# Shaping a helical minibinder against a WYL domain-containing protein

The site on this WYL domain-containing protein from Actinomycetes posed a problem of mixed chemistry. Hydrophobic side chains on a helix lay close to acidic residues, an arginine and loops with exposed backbone groups. A binder had to cover the greasy surface without depriving its polar neighbours of hydrogen-bond partners.

Target sequence: MRDIASTGWRVHARVTVLAPAETVIARINPAVGVVEAIDADSCALLTGADALETIAIYLSMLMMDFRVDSPPELVDHIRTLARRYTEALPPDEV

Starting binder, 63 residues: SPAEARAAYQAEFAIVFRQVDSLFVQMREAEERGDDAEYRRLARQLQVKLARMFDLWGRILAQ

Backbone model:
Amino acid sequence: MRDIASTGWRVHARVTVLAPAETVIARINPAVGVVEAIDADSCALLTGADALETIAIYLSMLMMDFRVDSPPELVDHIRTLARRYTEALPPDEV
Amino acid sequence: SPAEARAAYQAEFAIVFRQVDSLFVQMREAEERGDDAEYRRLARQLQVKLARMFDLWGRILAQ
Repeated sequence: MRDIASTGWRVHARVTVLAPAETVIARINPAVGVVEAIDADSCALLTGADALETIAIYLSMLMMDFRVDSPPELVDHIRTLARRYTEALPPDEV
Repeated sequence: SPAEARAAYQAEFAIVFRQVDSLFVQMREAEERGDDAEYRRLARQLQVKLARMFDLWGRILAQ
């Protein structure tokens, strides 16, 4: 079985997930990403796709806290999504 | 068996994941050239594939 790196994805992403590596490994599909422990409470997810939208959906499906380390275009994409969701909220009341 | 079912769902998830990815790329290209008919056709396919991908995800997590 070939690993995911041999497919020549257009976007290669490094994402820090704020959960133990074992927990993330149990949730991810190994054909979609590789997990490397950073410490007891965090790990790096090395993943990719040809479209930024695909990566964003996959990260959402983890249902875990994360931080995009690279690439910059994925950071920009996530920032746009965060702005949309923030603006979708009703105004605060007090 | 539960393990065999999970492995089958994972194998299909990987296939559907790549199909979703390809559809997003094609939709971006159609949008850039202004091909609205092709964009709508791809969007209908994307809707079907996303629904399947989420269903597989749920089945995998339930194992």

None of these binders was made or assayed, and every structure and binding effect is a computed prediction.

At the start, the binder's first helix laid Gln10, Phe13, Phe17, Asp21 and Phe24 across the site, from target Asn29 past Tyr58 to Thr54 and Glu53. Its second helix gathered Met53, Phe54 and Trp57 around target Met61. All substitutions were in the binder, and each variant was built on the best design so far and compared with it.

## Variant 1

Changing methionine 53 to isoleucine and phenylalanine 54 to valine weakened the modelled interaction. Binder Ile53 still rested against target Met61, but Val54 made no lasting contact where the phenylalanine had covered target Ile57 and Met61. Both new residues were branched at the beta carbon, which helices tend to disfavour, so the cost may have come from the helix as well as from lost coverage. The starting design was retained.

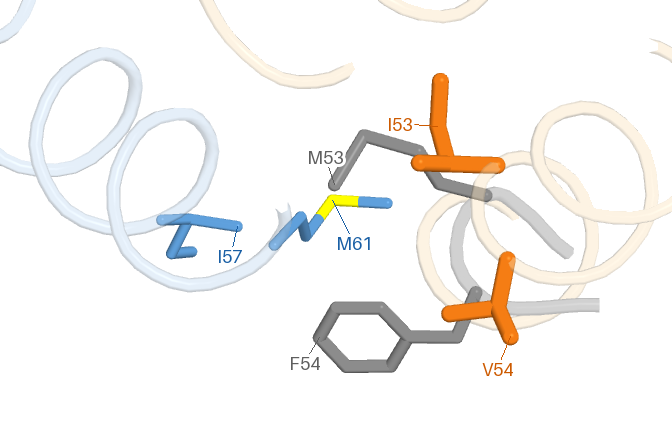
Binder methionine 53 to isoleucine and phenylalanine 54 to valine beside target Ile57 and Met61, with old side chains gray, new ones orange and target residues blue. The close-ups each come from a single predicted structure, whose polar contacts are dashed; only those that persist from model to model count as bonds in the text.

## Variant 2

Phenylalanine 24 to tyrosine, tryptophan 57 to tyrosine and leucine 61 to proline together made the modelled interaction stronger. Binder Tyr57 kept the tryptophan's packing against target Arg27 and Met61 and added hydrogen bonds to that arginine's backbone and side chain. Binder Tyr24 covered target Glu53, Thr54 and Ile57, as the phenylalanine had.

The proline gave up the leucine's contact with target Arg27 and only grazed Ala26. The first helix also lost some contacts, including the hydrogen bond from binder Arg6 to the backbone of target Ala26. The new bonds from Tyr57 were a plausible source of the gain, though no substitution was isolated. All three were carried forward.

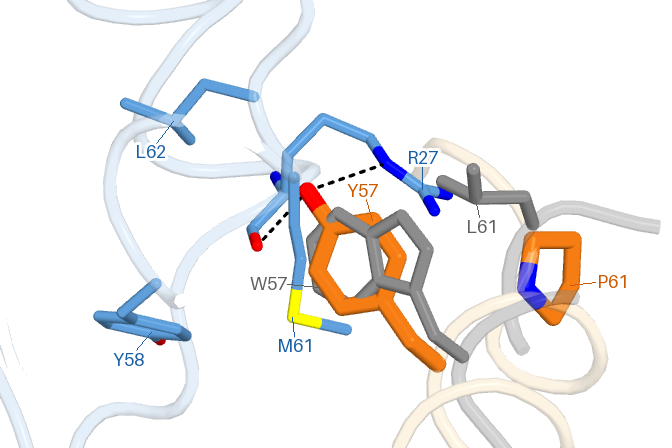
Binder tryptophan 57 to tyrosine and leucine 61 to proline, with target Arg27, Tyr58, Met61 and Leu62.

## Variant 3

With methionine 53 to phenylalanine and tyrosine 57 to tryptophan, the modelled interaction became far weaker. Binder Phe53 reached target Ile57 as well as Met61. The tryptophan lay against target Tyr58 and Met61 but no longer engaged Arg27, and binder Phe13 lost its contact with target Tyr58. Two bulkier side chains a helical turn apart may have disturbed the fit, and neither was kept.

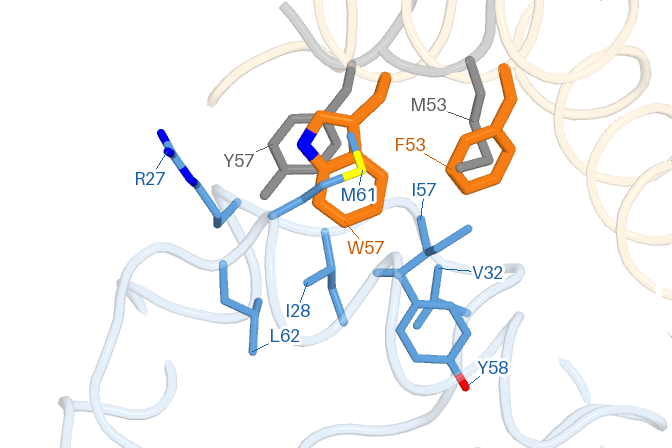
Binder tyrosine 57 to tryptophan and methionine 53 to phenylalanine, near target Arg27, Ile57, Tyr58 and Met61.

## Variant 4

Glutamine 10 to asparagine, paired with tyrosine 57 to tryptophan, gave a weaker modelled interaction. Binder Asn10 preserved the hydrogen bond from its own backbone to target Asn29. The tryptophan packed broadly, against target Arg27, Tyr58, Met61 and Leu62, but made none of the tyrosine's hydrogen bonds. This suggested that wider packing could not replace polar bonding to the arginine, although the asparagine may have shared the blame. The pair was dropped.

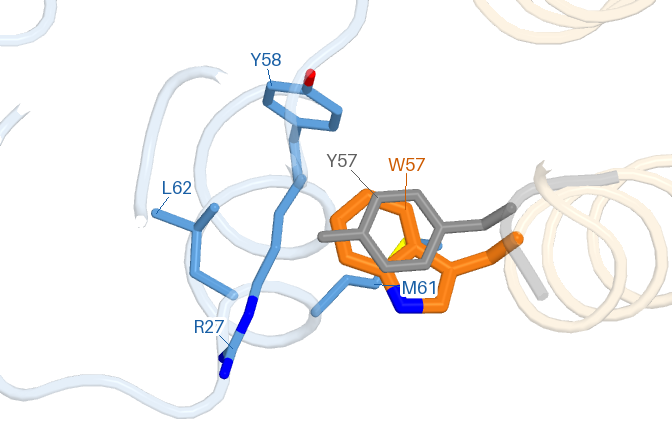
Binder tyrosine 57 to tryptophan among target Arg27, Tyr58, Met61 and Leu62.

## Variant 5

After valine 20 to asparagine and tyrosine 57 to glutamine, the modelled interaction got weaker. The valine had only brushed target Thr54, and the asparagine found no consistent partner. Binder Gln57 still bonded to the backbone of target Arg27 and touched Met61, but lost the packing and hydrogen bond with the arginine's side chain. Binder Tyr24 also slipped off target Ile57. A flexible amide seemed to do only part of the job of a phenol ring, and variant 2 remained the best design so far.

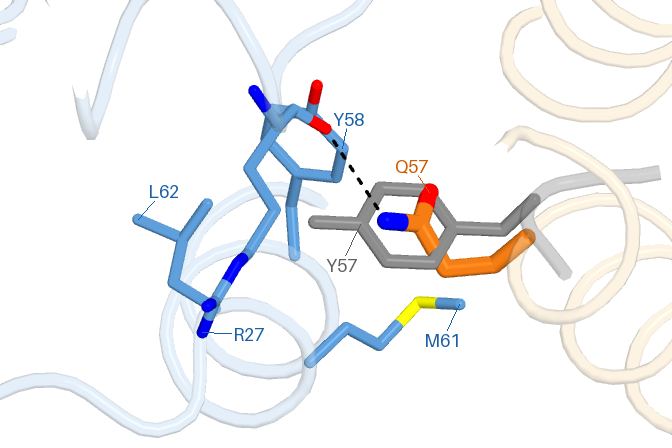
Binder tyrosine 57 to glutamine, shown with target Arg27, Tyr58, Met61 and Leu62.

## Variant 6

Arginine 18 to isoleucine, aspartate 21 to leucine and alanine 62 to tryptophan left the modelled interaction much weaker, and the set was discarded. The binder could not be placed reliably, so only the old contacts offered clues. Binder Arg18 had leaned on target Trp9, while the alanine had scarcely met the target.

Binder Asp21, despite the nearby negative charge of target Asp50, had hydrogen-bonded to target Thr54 and the backbone of Asp50 and Ala51. A leucine side chain could make none of those bonds, a likely but unproven cause of the loss.

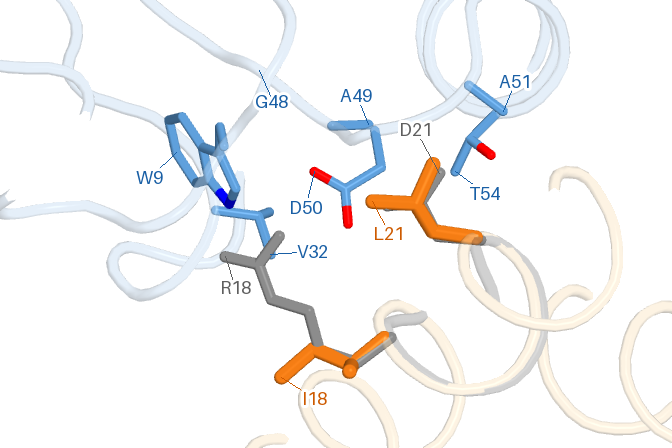
Binder aspartate 21 to leucine and arginine 18 to isoleucine, laid onto the earlier design's pose beside target Trp9, Asp50, Ala51 and Thr54.

## Variant 7

Changing phenylalanine 54 to glutamine and glycine 58 to aspartate strengthened the modelled interaction. Binder Gln54 stayed against target Met61 but gave up the ring's contact with Ile57, and neither residue at binder position 58 engaged the target steadily. The contacts did not explain the gain. Replacing a flexible glycine may have steadied the second helix. Both substitutions joined the best design so far.

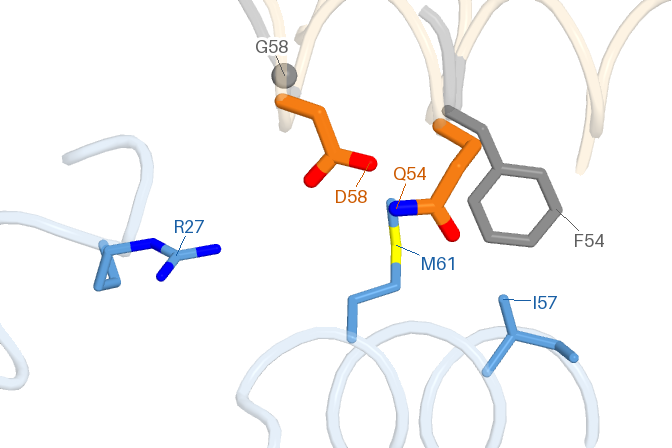
Binder phenylalanine 54 to glutamine and glycine 58 to aspartate, with target Arg27, Ile57 and Met61.

## Variant 8

Glutamine 10 to serine and tyrosine 57 to glutamate made the modelled interaction weaker. Binder Ser10 kept its backbone bond to target Asn29 and added one through its side chain. Although the glutamate was opposite in charge to target Arg27, it formed no salt bridge and retained only the packing against target Met61. New contacts from binder Arg18 to target Trp9 and Gly48 apparently did not compensate, and the variant was set aside.

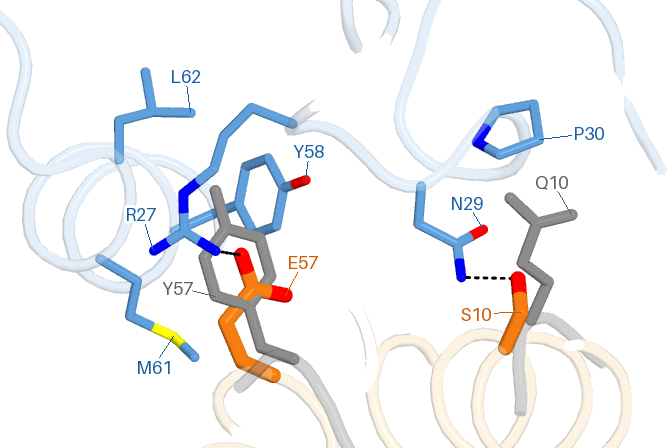
Binder tyrosine 57 to glutamate and glutamine 10 to serine, near target Arg27, Asn29, Pro30 and Met61.

## Variant 9

With phenylalanine 13 to tyrosine and tyrosine 24 to glutamine, the modelled interaction weakened sharply, and no dependable binding arrangement emerged. Binder Phe13 had sat against target Asn29 and Tyr58, where an added hydroxyl might have lacked room or a partner. The glutamine removed the broad ring that had covered target Glu53, Thr54 and Ile57. Either could have been responsible, and neither was adopted.

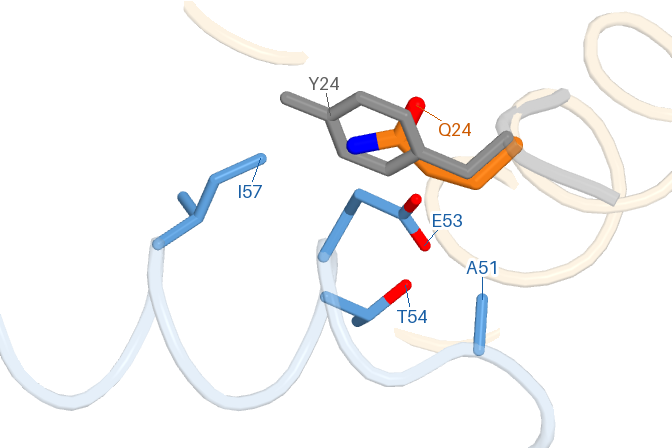
Binder tyrosine 24 to glutamine beside target Ala51, Glu53, Thr54 and Ile57.

## Variant 10

Alanine 14 to threonine with tyrosine 57 to aspartate produced a far weaker modelled interaction. Binder Thr14 packed against target Ala31, which the alanine had only skimmed. The aspartate formed a salt bridge with target Arg27 and still touched Met61, but the ring's packing along the arginine was gone. Charge pairing seemed a poor substitute, perhaps because a carboxylate is costly to strip of water beside a methionine. Variant 7 stayed the best design so far.

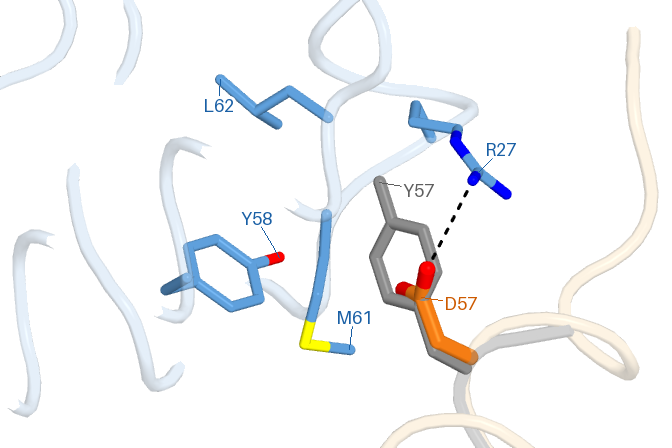
Binder tyrosine 57 to aspartate among target Arg27, Tyr58, Met61 and Leu62.

## Variant 11

After alanine 5 to arginine and arginine 28 to asparagine, the modelled interaction got stronger. Binder position 5 had no regular contact before or after. Binder Arg28 had formed a salt bridge with target Glu53 in the starting design but no longer held it by this stage, whereas Asn28 hydrogen-bonded to that glutamate. The shorter amide may have been easier to hold in place, though an indirect effect of binder Arg5 could not be excluded. Both substitutions were carried forward.

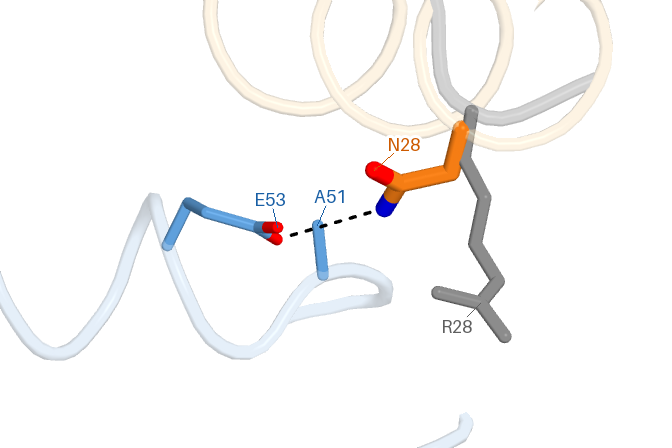
Binder arginine 28 to asparagine, with target Ala51 and Glu53.

## Variant 12

Tyrosine 24 to arginine and leucine 50 to glutamate greatly weakened the modelled interaction, leaving the binder's placement uncertain. Both original residues had met target Ile57, the tyrosine by packing and the leucine only lightly. Putting two charged groups near that hydrophobic side chain was probably unfavourable, whatever attraction target Glu53 offered the arginine. The pair was rejected.

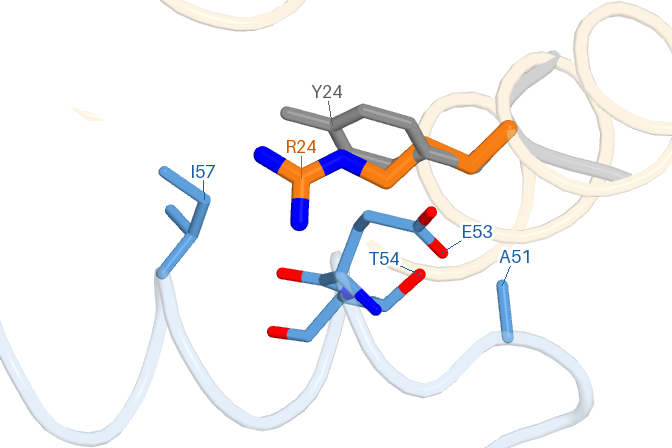
Binder tyrosine 24 to arginine, superposed on the earlier design's pose with target Ala51, Glu53, Thr54 and Ile57.

## Variant 13

Combining glutamine 10 to phenylalanine, tyrosine 24 to isoleucine and glutamine 63 to methionine made the modelled interaction far weaker. Binder Phe10 gained packing against target Pro30 but lost the side-chain hydrogen bond to Asn29. Binder Ile24 met target Ala51 and Glu53 and no longer covered Thr54 or Ile57.

At the binder's tail, Met63 made no stable contact, and the backbone of Ile60 lost its bond to target Arg27. With losses in several places, no single cause stood out, and none of the substitutions was kept.

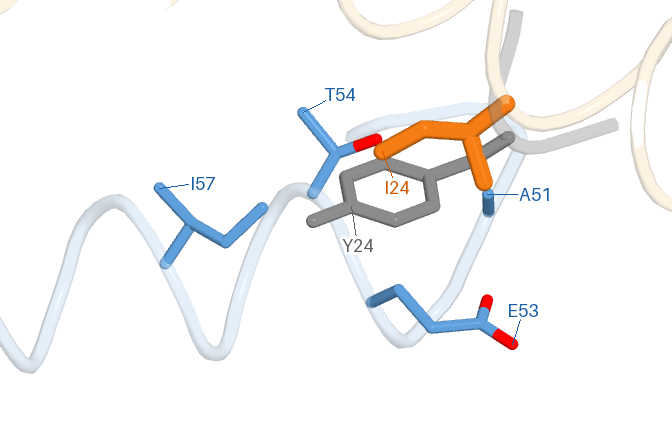
Binder tyrosine 24 to isoleucine near target Ala51, Glu53, Thr54 and Ile57.

## Variant 14

Valine 25 to glutamine and proline 61 to glycine left the modelled interaction essentially unchanged. Binder Gln25 lay against target Asp50 as the valine had, and the glycine, like the proline, made only glancing contact. Binder Arg6 regained its bond to the backbone of target Ala26, while binder Ile60 lost its bond to target Arg27. Both positions appeared tolerant, unless their effects cancelled. Variant 11 remained the best design so far.

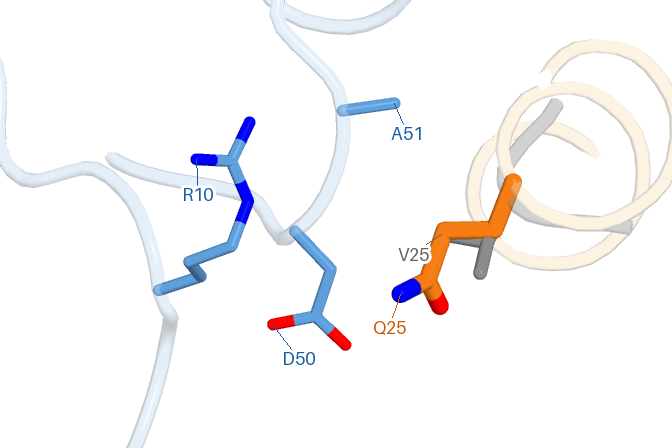
Binder valine 25 to glutamine beside target Arg10, Asp50 and Ala51.

## Variant 15

With aspartate 21 to methionine and tyrosine 24 to methionine, the modelled interaction became much weaker, and the prediction settled on no trustworthy complex. Methionine offered neither the carboxylate that had bonded to target Asp50, Ala51 and Thr54 nor the flat ring that had covered the adjacent helix. Hydrophobic bulk alone seemed insufficient here, and both substitutions were dropped.

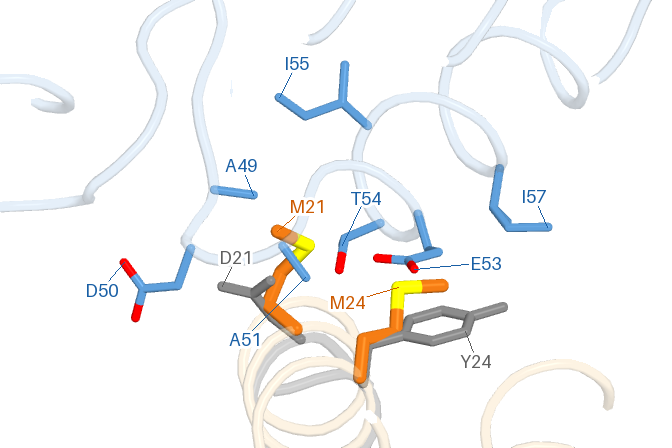
Binder aspartate 21 to methionine and tyrosine 24 to methionine, laid onto the earlier design's pose with target Asp50, Ala51, Glu53, Thr54 and Ile57.

## Variant 16

Alanine 14 to glutamate and methionine 53 to arginine weakened the modelled interaction severely, and the binder could not be positioned with confidence. The alanine had lain at the edge of target Asn29 and Ala31, and the methionine had packed against target Met61. A larger acid may have crowded the loop, or the arginine may have brought charge onto a nonpolar patch. Neither was retained.

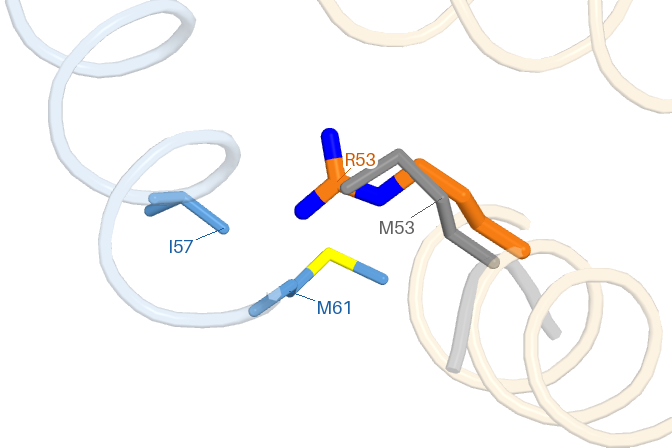
Binder methionine 53 to arginine, with target Ile57 and Met61.

## The final design and what the target wants

Variant 11 was the best overall, with a confidently predicted interface and a far stronger modelled interaction than the start. It carried alanine 5 to arginine, phenylalanine 24 to tyrosine, arginine 28 to asparagine, phenylalanine 54 to glutamine, tryptophan 57 to tyrosine, glycine 58 to aspartate and leucine 61 to proline.

Final binder: SPAERRAAYQAEFAIVFRQVDSLYVQMNEAEERGDDAEYRRLARQLQVKLARMQDLYDRIPAQ

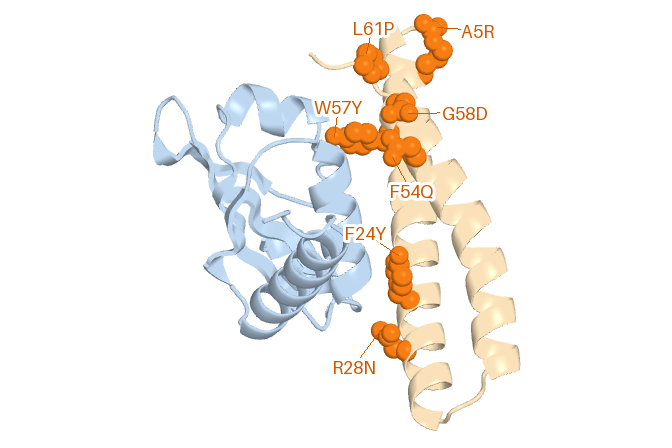
The whole final complex, with the target pale blue, the binder pale orange and side chains that differ from the start as orange spheres.

On the binder's first helix, the predictions favoured aromatic rings interspersed with hydrogen-bonding groups. Binder Phe13 and Phe17 met target Tyr58, although Phe17 was never varied, and a ring at binder position 24 covered target Glu53, Thr54 and Ile57. Binder Asp21 bonded to the target's loop backbone and Thr54, while the amides of binder Gln10 and Asn28 engaged target Asn29 and Glu53, respectively.

On the second helix, they favoured Met53 and Gln54 against target Met61, and a tyrosine at position 57 that combined packing with hydrogen bonds to target Arg27 and the backbone of Met61. The backbone of binder Ile60 also held that arginine.

The predictions argued against hydrophobic replacements for binder Asp21, nonaromatic residues at position 24, branched, aromatic or charged replacements for Met53, and exchanging Tyr57 for tryptophan, glutamine or an acid. Because every variant combined substitutions, these preferences were inferred from recurring patterns.